# Editing a nanobody against a DUF1858 domain-containing protein

The target was a DUF1858 domain-containing protein from Bacillota.

Target sequence: MSEKKGETITGSWPIFRVLQIYPEAREVFQNHGMPCSDCMASVNESIAQGARMHGLDLTKLLVDLNNLWEGE

Starting nanobody, numbered sequentially along the chain: QVQLQESGGGTVQPGGSLKLSCSAAPEIRSKIKFMGWFRQAPGQEREFVAGISRKRGNTYYADSVKGRFTISRDNAMNAVYLQMNSVKAEDTAVYYCAANTRGFGLLEAEGYNYWGQGTQVTVSS

Computed backbone of the complex, before any changes:
């Protein structure tokens, strides 16, 4: 896996990997309308795929995800 | 009390340049996670123009202004600036400075807790 803490989160990242690295991302997904409550059910689903499935704005979602550590 | 104060609005010719400034009151500076510029033309919704994050200084732009507008800030996020170059008639709007203290909804007006009063930018020949 090439996804690492501190790297830019892109639409190609698996949702489970984002949640592994940044558990707080669950709240971001929920606030956008993607209740990814069980990462095992979504193991290989990418952020872009999940956004498409739920009719979400991928750009707005990625900006919020890439600024999670601004709250640390 | 005024928490955000814009300045720098005015009239500019097409193709010209203008720089907007926004200062944040000391009371809110430590709470700010993201600063944004929005604009609203008559009959339109407020739209995101540009934004900058507090810690890392990451910048974001609406597609309509990429390559023409630049957002910047001072080190303490006491002020943010919007350099507007190569302006077009479609840039005519009231420009609002806004601050987000939540950490999400960064490209949406609904995510912002503090707003300035707005400054008019008019692009006319």

All structures and binding outcomes here were computed, and none was measured in an experiment.

Mutant 1. With K55R, F104L and G105R, predicted binding was improved. In the binder's CDR3, Arg105 kept glycine's backbone hydrogen bond to target Asp64, while also hydrogen bonding to Asn31 and packing on His32. Leu104 lay against target Val28 and Asn31, where phenylalanine had touched Asn31 and Asp64. In CDR2, Arg55 stayed against target Glu70 and formed a salt bridge with Glu72. No single edit could be credited, and together they became the working design.

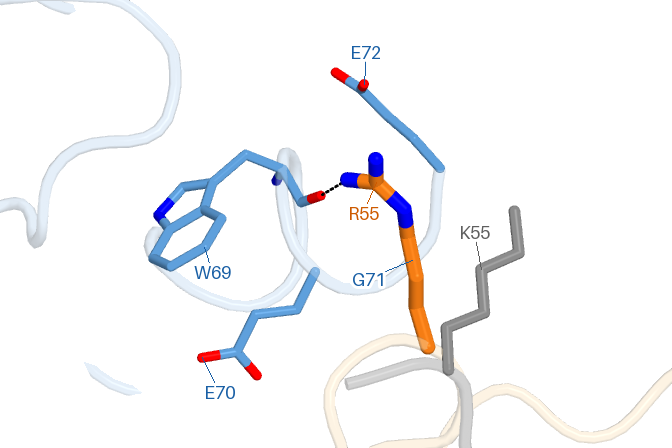
K55R near target Trp69, Glu70 and Glu72, with the old side chain gray, the new one orange and target residues blue. In every panel, a dashed line is a polar contact in that particular model; the text goes by what most predictions agree on, which may be fewer bonds.

Mutant 2. The edits F34M, R56N and E108L were predicted to be severely damaging, and were discarded. The model could not place the binder reliably. Previously, binder Phe34 in CDR1 had only grazed target Asn67, Arg56 had rested on Trp69, and Glu108 had formed a salt bridge with Lys60. Leucine cannot supply that charge pairing, although any of the edits might have contributed.

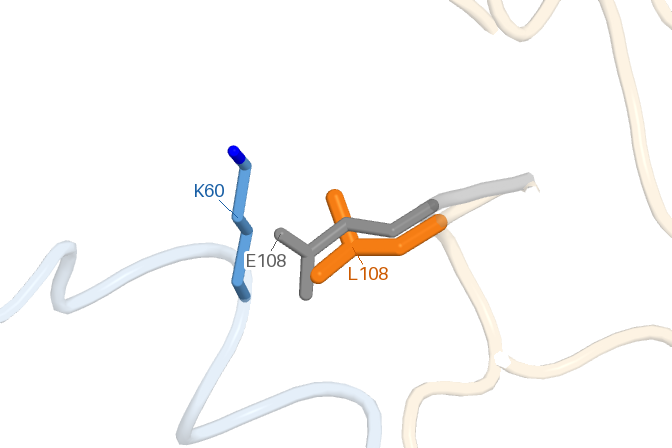
E108L beside target Lys60, with the mutant overlaid on the working design's pose.

Mutant 3. Combining S53K and Y60F in CDR2 greatly reduced predicted binding, and neither was kept. Binder Ser53 had hydrogen bonded to target Glu70, and Tyr60 had packed on Val63. Lysine might seem a natural partner for glutamate, but it needs much more room than serine. With no dependable pose to inspect, the cause remained open.

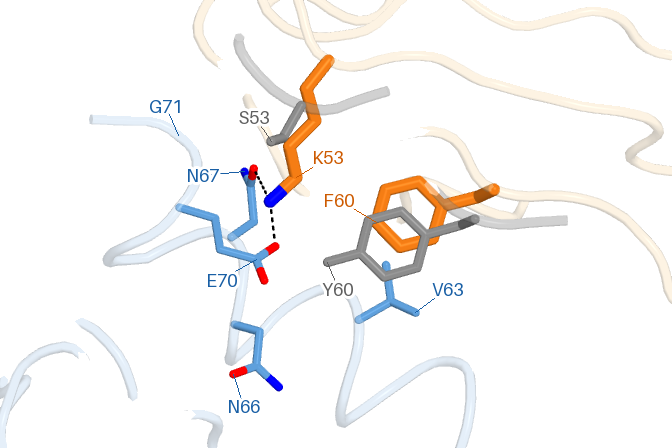
S53K and Y60F near target Val63, Asn67 and Glu70.

Mutant 4. N58K with L106N made the modelled interaction weaker, so the working design stood. Binder Lys58 packed on target Glu70, which the asparagine had scarcely reached. In CDR3, Asn106 hydrogen bonded to target Asp64 but gave up leucine's packing on Val63, Asp64 and Asn67. The new contacts probably did not repay the loss of that nonpolar surface.

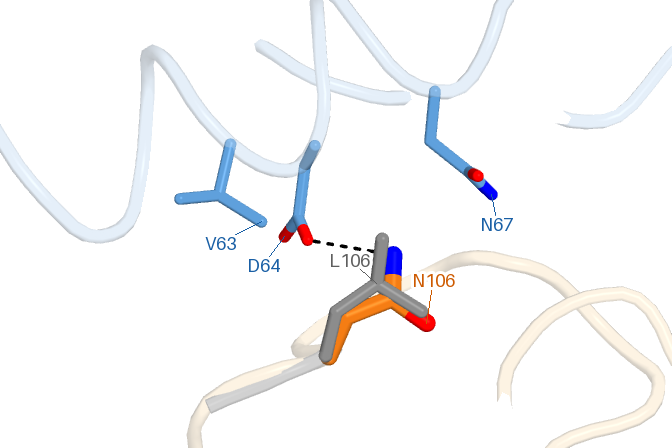
L106N beside target Val63, Asp64 and Asn67.

Mutant 5. The single edit E108D was predicted to be advantageous and joined the working design. Like the glutamate before it, binder Asp108 packed on target Lys60 and formed a salt bridge with it, while Leu104 lost its contact with target Asn31. A shorter acid has less flexibility to surrender on binding, but the contacts themselves did not explain the gain.

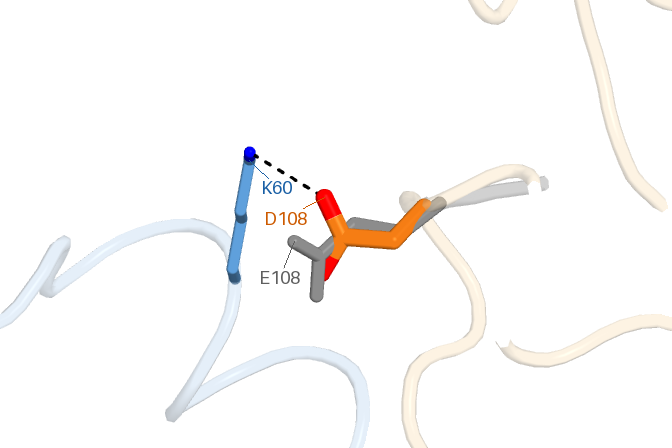
E108D beside target Lys60.

Mutant 6. Predicted binding was reduced by R105T, and arginine was retained. Binder Thr105 still hydrogen bonded to target Asn31 and, through its backbone, to Asp64. It lacked arginine's bond to the Asn31 backbone and its packing on His32. Contacts also shifted in CDR1 and CDR2, but the simplest inference was that this site favored a long polar side chain.

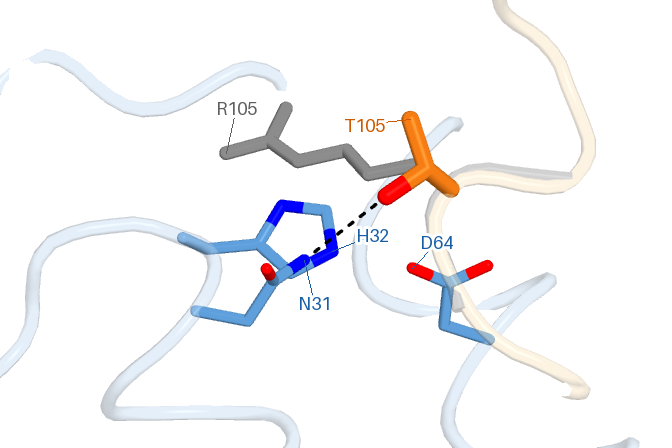
R105T near target Asn31, His32 and Asp64.

Mutant 7. When G57Y, R102Y and L104V were introduced, the modelled interaction became much weaker, and all were dropped. Binder Gly57 and Arg102 had only brushed the target, and neither tyrosine found a lasting contact. Val104 made only glancing contacts, whereas leucine had packed on target Glu27 and Val28, and binder Arg105 also left target His32. Valine may have been too short, though the tyrosines could have disturbed their loops as well.

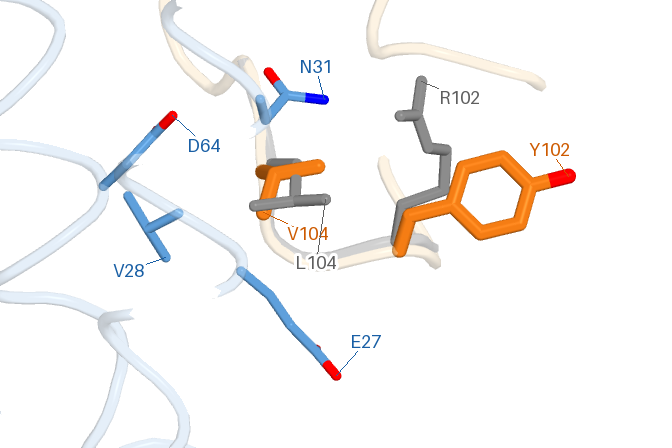
L104V and R102Y near target Glu27, Val28, Asn31 and Asp64.

Mutant 8. L106M reduced predicted binding and was not carried forward. Binder Met106 preserved the backbone hydrogen bond to target Asp64 and the packing on Val63, but no longer packed on Asp64 or Asn67. Since both side chains are hydrophobic, the result suggested that leucine's branched shape mattered too.

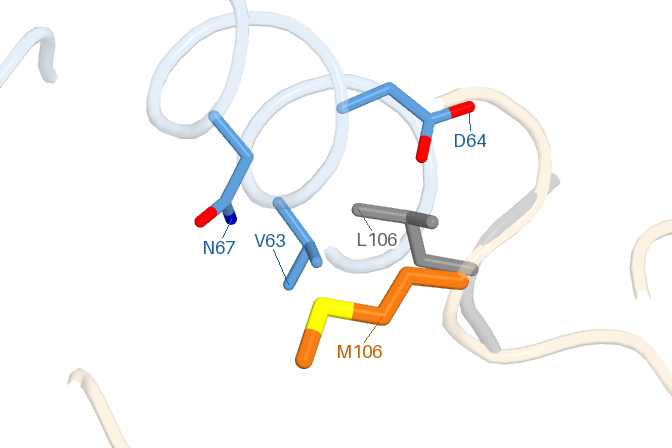
L106M beside target Val63, Asp64 and Asn67.

Mutant 9. The pair R105I and L107I was predicted to be highly damaging and was set aside. No trustworthy binding arrangement emerged. Isoleucine could not reproduce the side-chain hydrogen bonding of binder Arg105 to target Asn31, and binder Leu107 had packed on Thr59, Lys60 and Val63. Branching close to the backbone may also have strained CDR3, but the two effects could not be separated.

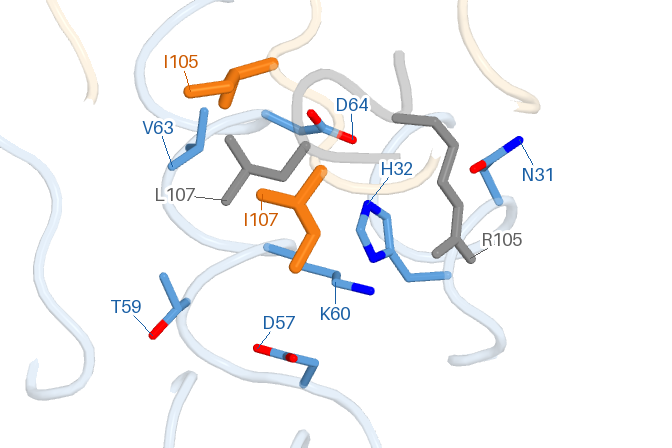
R105I and L107I overlaid on the working design's pose, near target Asn31, His32, Thr59, Lys60, Val63 and Asp64.

Mutant 10. With S53N and G103L the modelled interaction got stronger, and both entered the working design. Binder Asn53 hydrogen bonded to target Asn67, whereas serine had bonded to Glu70, and binder Tyr60 regained a hydrogen bond to Asn67. Leu103 in CDR3, like the glycine it replaced, only skimmed the target. Better pairing with the Asn67 amide was a plausible explanation, although an effect of leucine on loop shape remained possible.

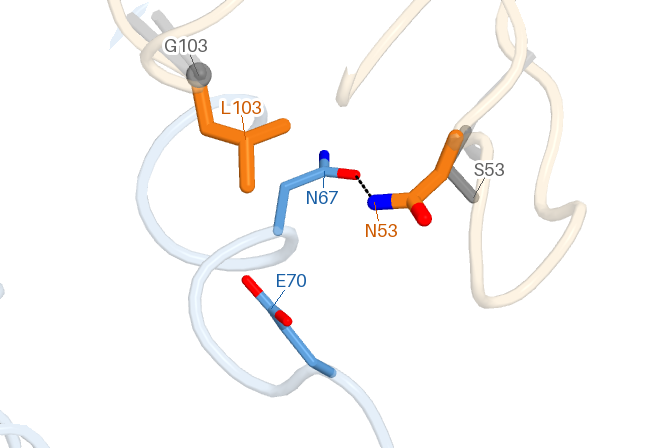
S53N and G103L near target Asn67 and Glu70.

Mutant 11. L106N, now on its own, sharply reduced predicted binding, so leucine stayed. As in mutant 4, binder Asn106 hydrogen bonded to target Asp64 at the expense of packing on Val63, Asp64 and Asn67. Neighboring Arg105 also lost its backbone bond to Asp64. A polar contact was apparently a poor substitute for leucine's fit against the helix.

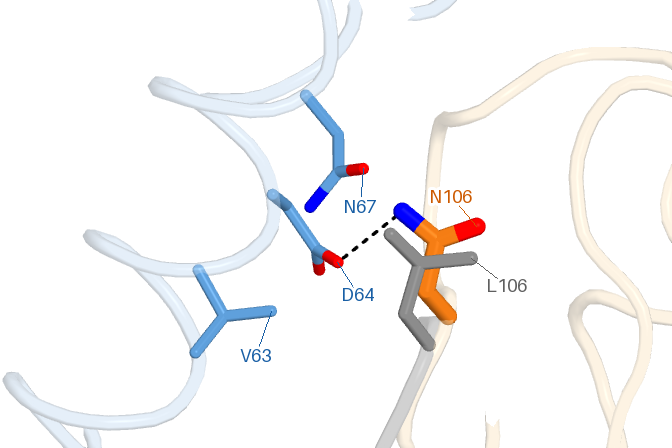
L106N against target Val63, Asp64 and Asn67.

Mutant 12. L104R together with D108N left the modelled interaction far weaker, and the working design was unaltered. Binder Arg104 formed a salt bridge with target Glu27 and still packed on Val28. Neutral Asn108 remained against target Lys60 without the salt bridge, and binder Arg105 lost contact with His32. The edits made an already basic loop more positive, which may have been unfavorable so near Lys60.

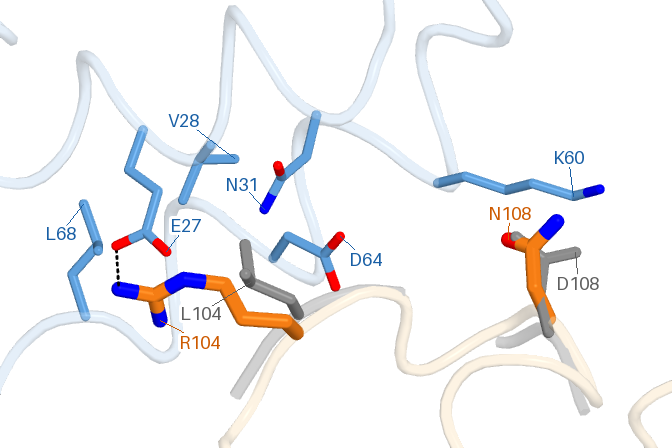
L104R and D108N near target Glu27, Val28 and Lys60.

Mutant 13. The edit L106Y was predicted to be very damaging and was not adopted. Binder Tyr106 packed on target Val63, Asp64 and Asn67 and kept the backbone hydrogen bond, just as leucine had. Beside it, Arg105 exchanged its hydrogen bond to target His32 for bonding to Asn31. These contacts did not account for so large a loss, though the bulky ring may have fitted poorly.

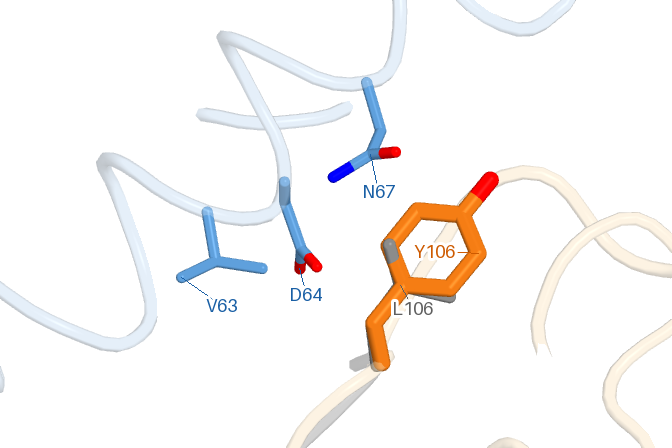
L106Y beside target Val63, Asp64 and Asn67.

Mutant 14. After the reversal D108E, predicted binding was essentially unchanged, and aspartate remained in the working design. Either acid packed on target Lys60 and formed the salt bridge. Binder Arg105 shifted its hydrogen bonding from His32 to Asn31, as in mutant 13, so that shift was not necessarily costly. The advantage of aspartate in mutant 5 did not recur in this background, suggesting that charge mattered more than length.

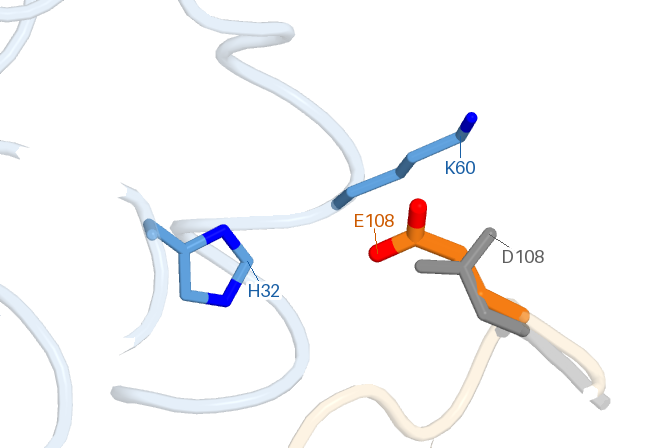
D108E with target Lys60 and His32.

Mutant 15. Y60H was predicted to be tolerated, with no clear gain, and tyrosine was kept. Binder His60 still packed on target Val63 and hydrogen bonded to Asn67, although it lost the packing on Asn67. Histidine and tyrosine both combine a flat ring with a polar group, which probably let them serve the same role.

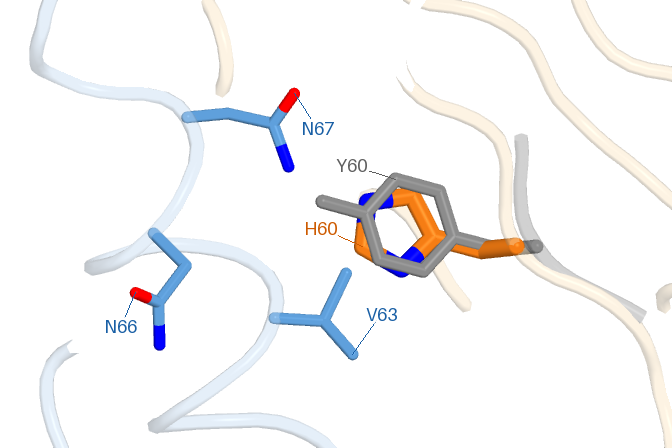
Y60H near target Val63, Asn66 and Asn67.

Mutant 16. Y60R made the modelled interaction much weaker and was discarded. Binder Arg60 formed a salt bridge with target Glu70, abandoning tyrosine's contacts with Val63 and Asn67. Taken with the histidine result, this suggested that a polar ring against the helix was worth more here than an extra charge pair.

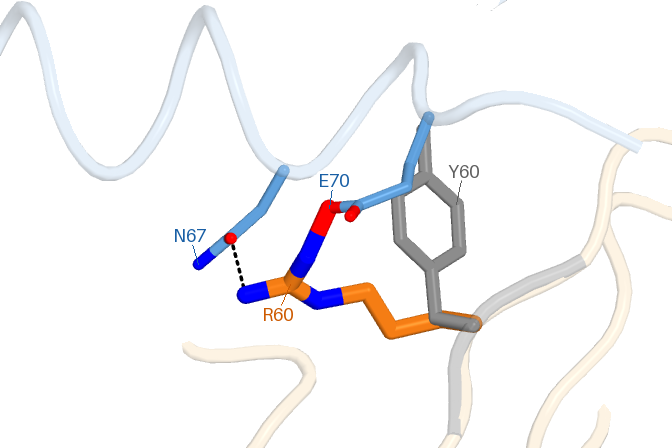
Y60R near target Asn67 and Glu70, with the earlier binder overlaid on the mutant's pose.

Mutant 17. With F34H, predicted binding was reduced, and phenylalanine stayed. Binder residue 34 made only marginal contact with target Asn67 in either form, so the interface contacts offered no explanation. The more hydrophobic ring may have helped support the binder's own loops.

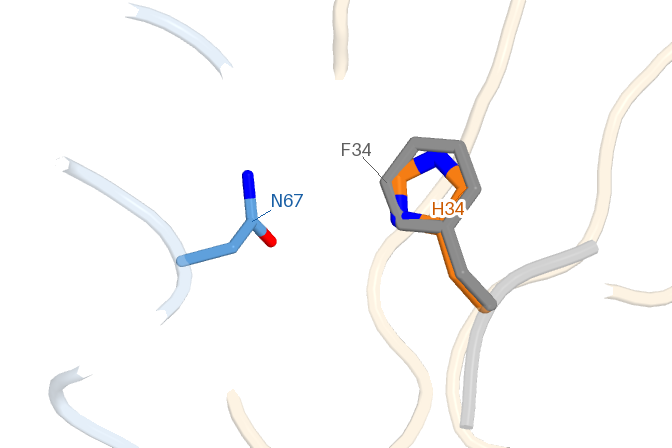
F34H near target Asn67.

Mutant 18. The charge reversal R56D was predicted to be damaging and was not retained. Binder Arg56 had hydrogen bonded to the backbone of target Asn66 and Trp69 and packed on Trp69 and Glu70. Asp56 made no persistent contact, and binder Arg55 lost its packing on Glu70. A short acid cannot donate hydrogen bonds to backbone carbonyls, and it was probably repelled by the target's acidic tail.

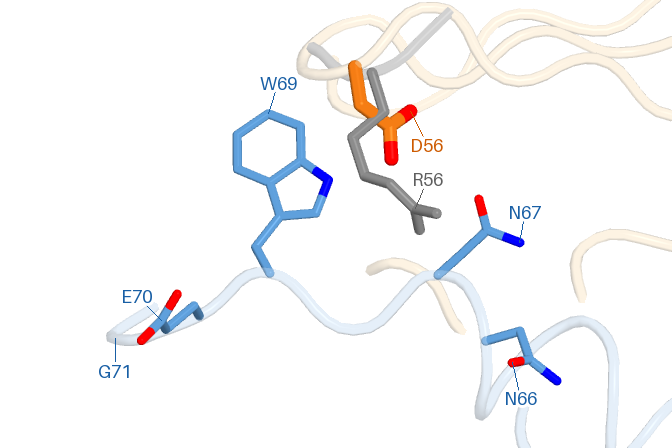
R56D near target Asn66, Trp69 and Glu70.

Mutant 19. R55Q, L106V and L107M together gave a weaker modelled interaction and were left out. Binder Gln55 packed on target Glu70 but could not keep arginine's salt bridge. Val106 held the backbone bond to target Asp64 without leucine's packing, while Met107 added Thr59 to the existing contacts with Lys60 and Val63. The losses at 55 and 106 may have outweighed that addition, though no edit was isolated.

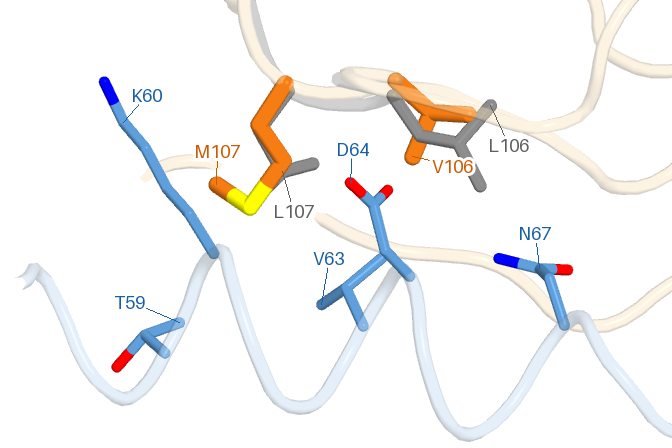
L106V and L107M near target Thr59, Lys60, Val63, Asp64 and Asn67.

The best design was mutant 10, which carried S53N, K55R, G103L, F104L, G105R and E108D. Its predicted binding was greatly improved over the starting nanobody, and its interface was modelled with confidence.

Final sequence: QVQLQESGGGTVQPGGSLKLSCSAAPEIRSKIKFMGWFRQAPGQEREFVAGINRRRGNTYYADSVKGRFTISRDNAMNAVYLQMNSVKAEDTAVYYCAANTRLLRLLDAEGYNYWGQGTQVTVSS

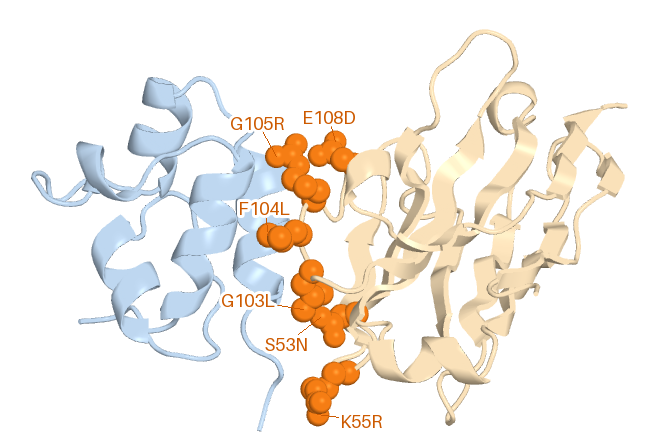
The whole final complex, with the target pale blue, the binder pale orange and side chains that differ from the start as orange spheres.

The predictions favored a binder whose CDR3 fitted closely against the target's helices. Leu106, lying on target Val63, Asp64 and Asn67, was preferred to every alternative tried. Binder Leu104 covered target Glu27 and Val28, and Leu107 covered Lys60 and Val63, although neither position was edited alone. Position 105 favored the reach of arginine toward target Asn31 and His32, and position 108 favored either acid opposite target Lys60.

In CDR2, the predictions favored a polar ring, tyrosine or histidine, at 60, where it met target Val63 and Asn67, with binder Asn53 also bonding to Asn67. The target's acidic tail suited basic partners: Arg56 bound around Trp69, and Arg55 and CDR1's Lys33 paired with Glu70. Phenylalanine was preferred at 34 despite little direct contact.

The changes to avoid, according to the predictions, were a polar, bulkier or differently shaped side chain at 106, a short one at 105, an acid at 56, arginine at 60 and, less certainly, loss of the negative charge at 108. A new hydrogen bond or salt bridge was not favored when it came at the cost of packing against the target's helix.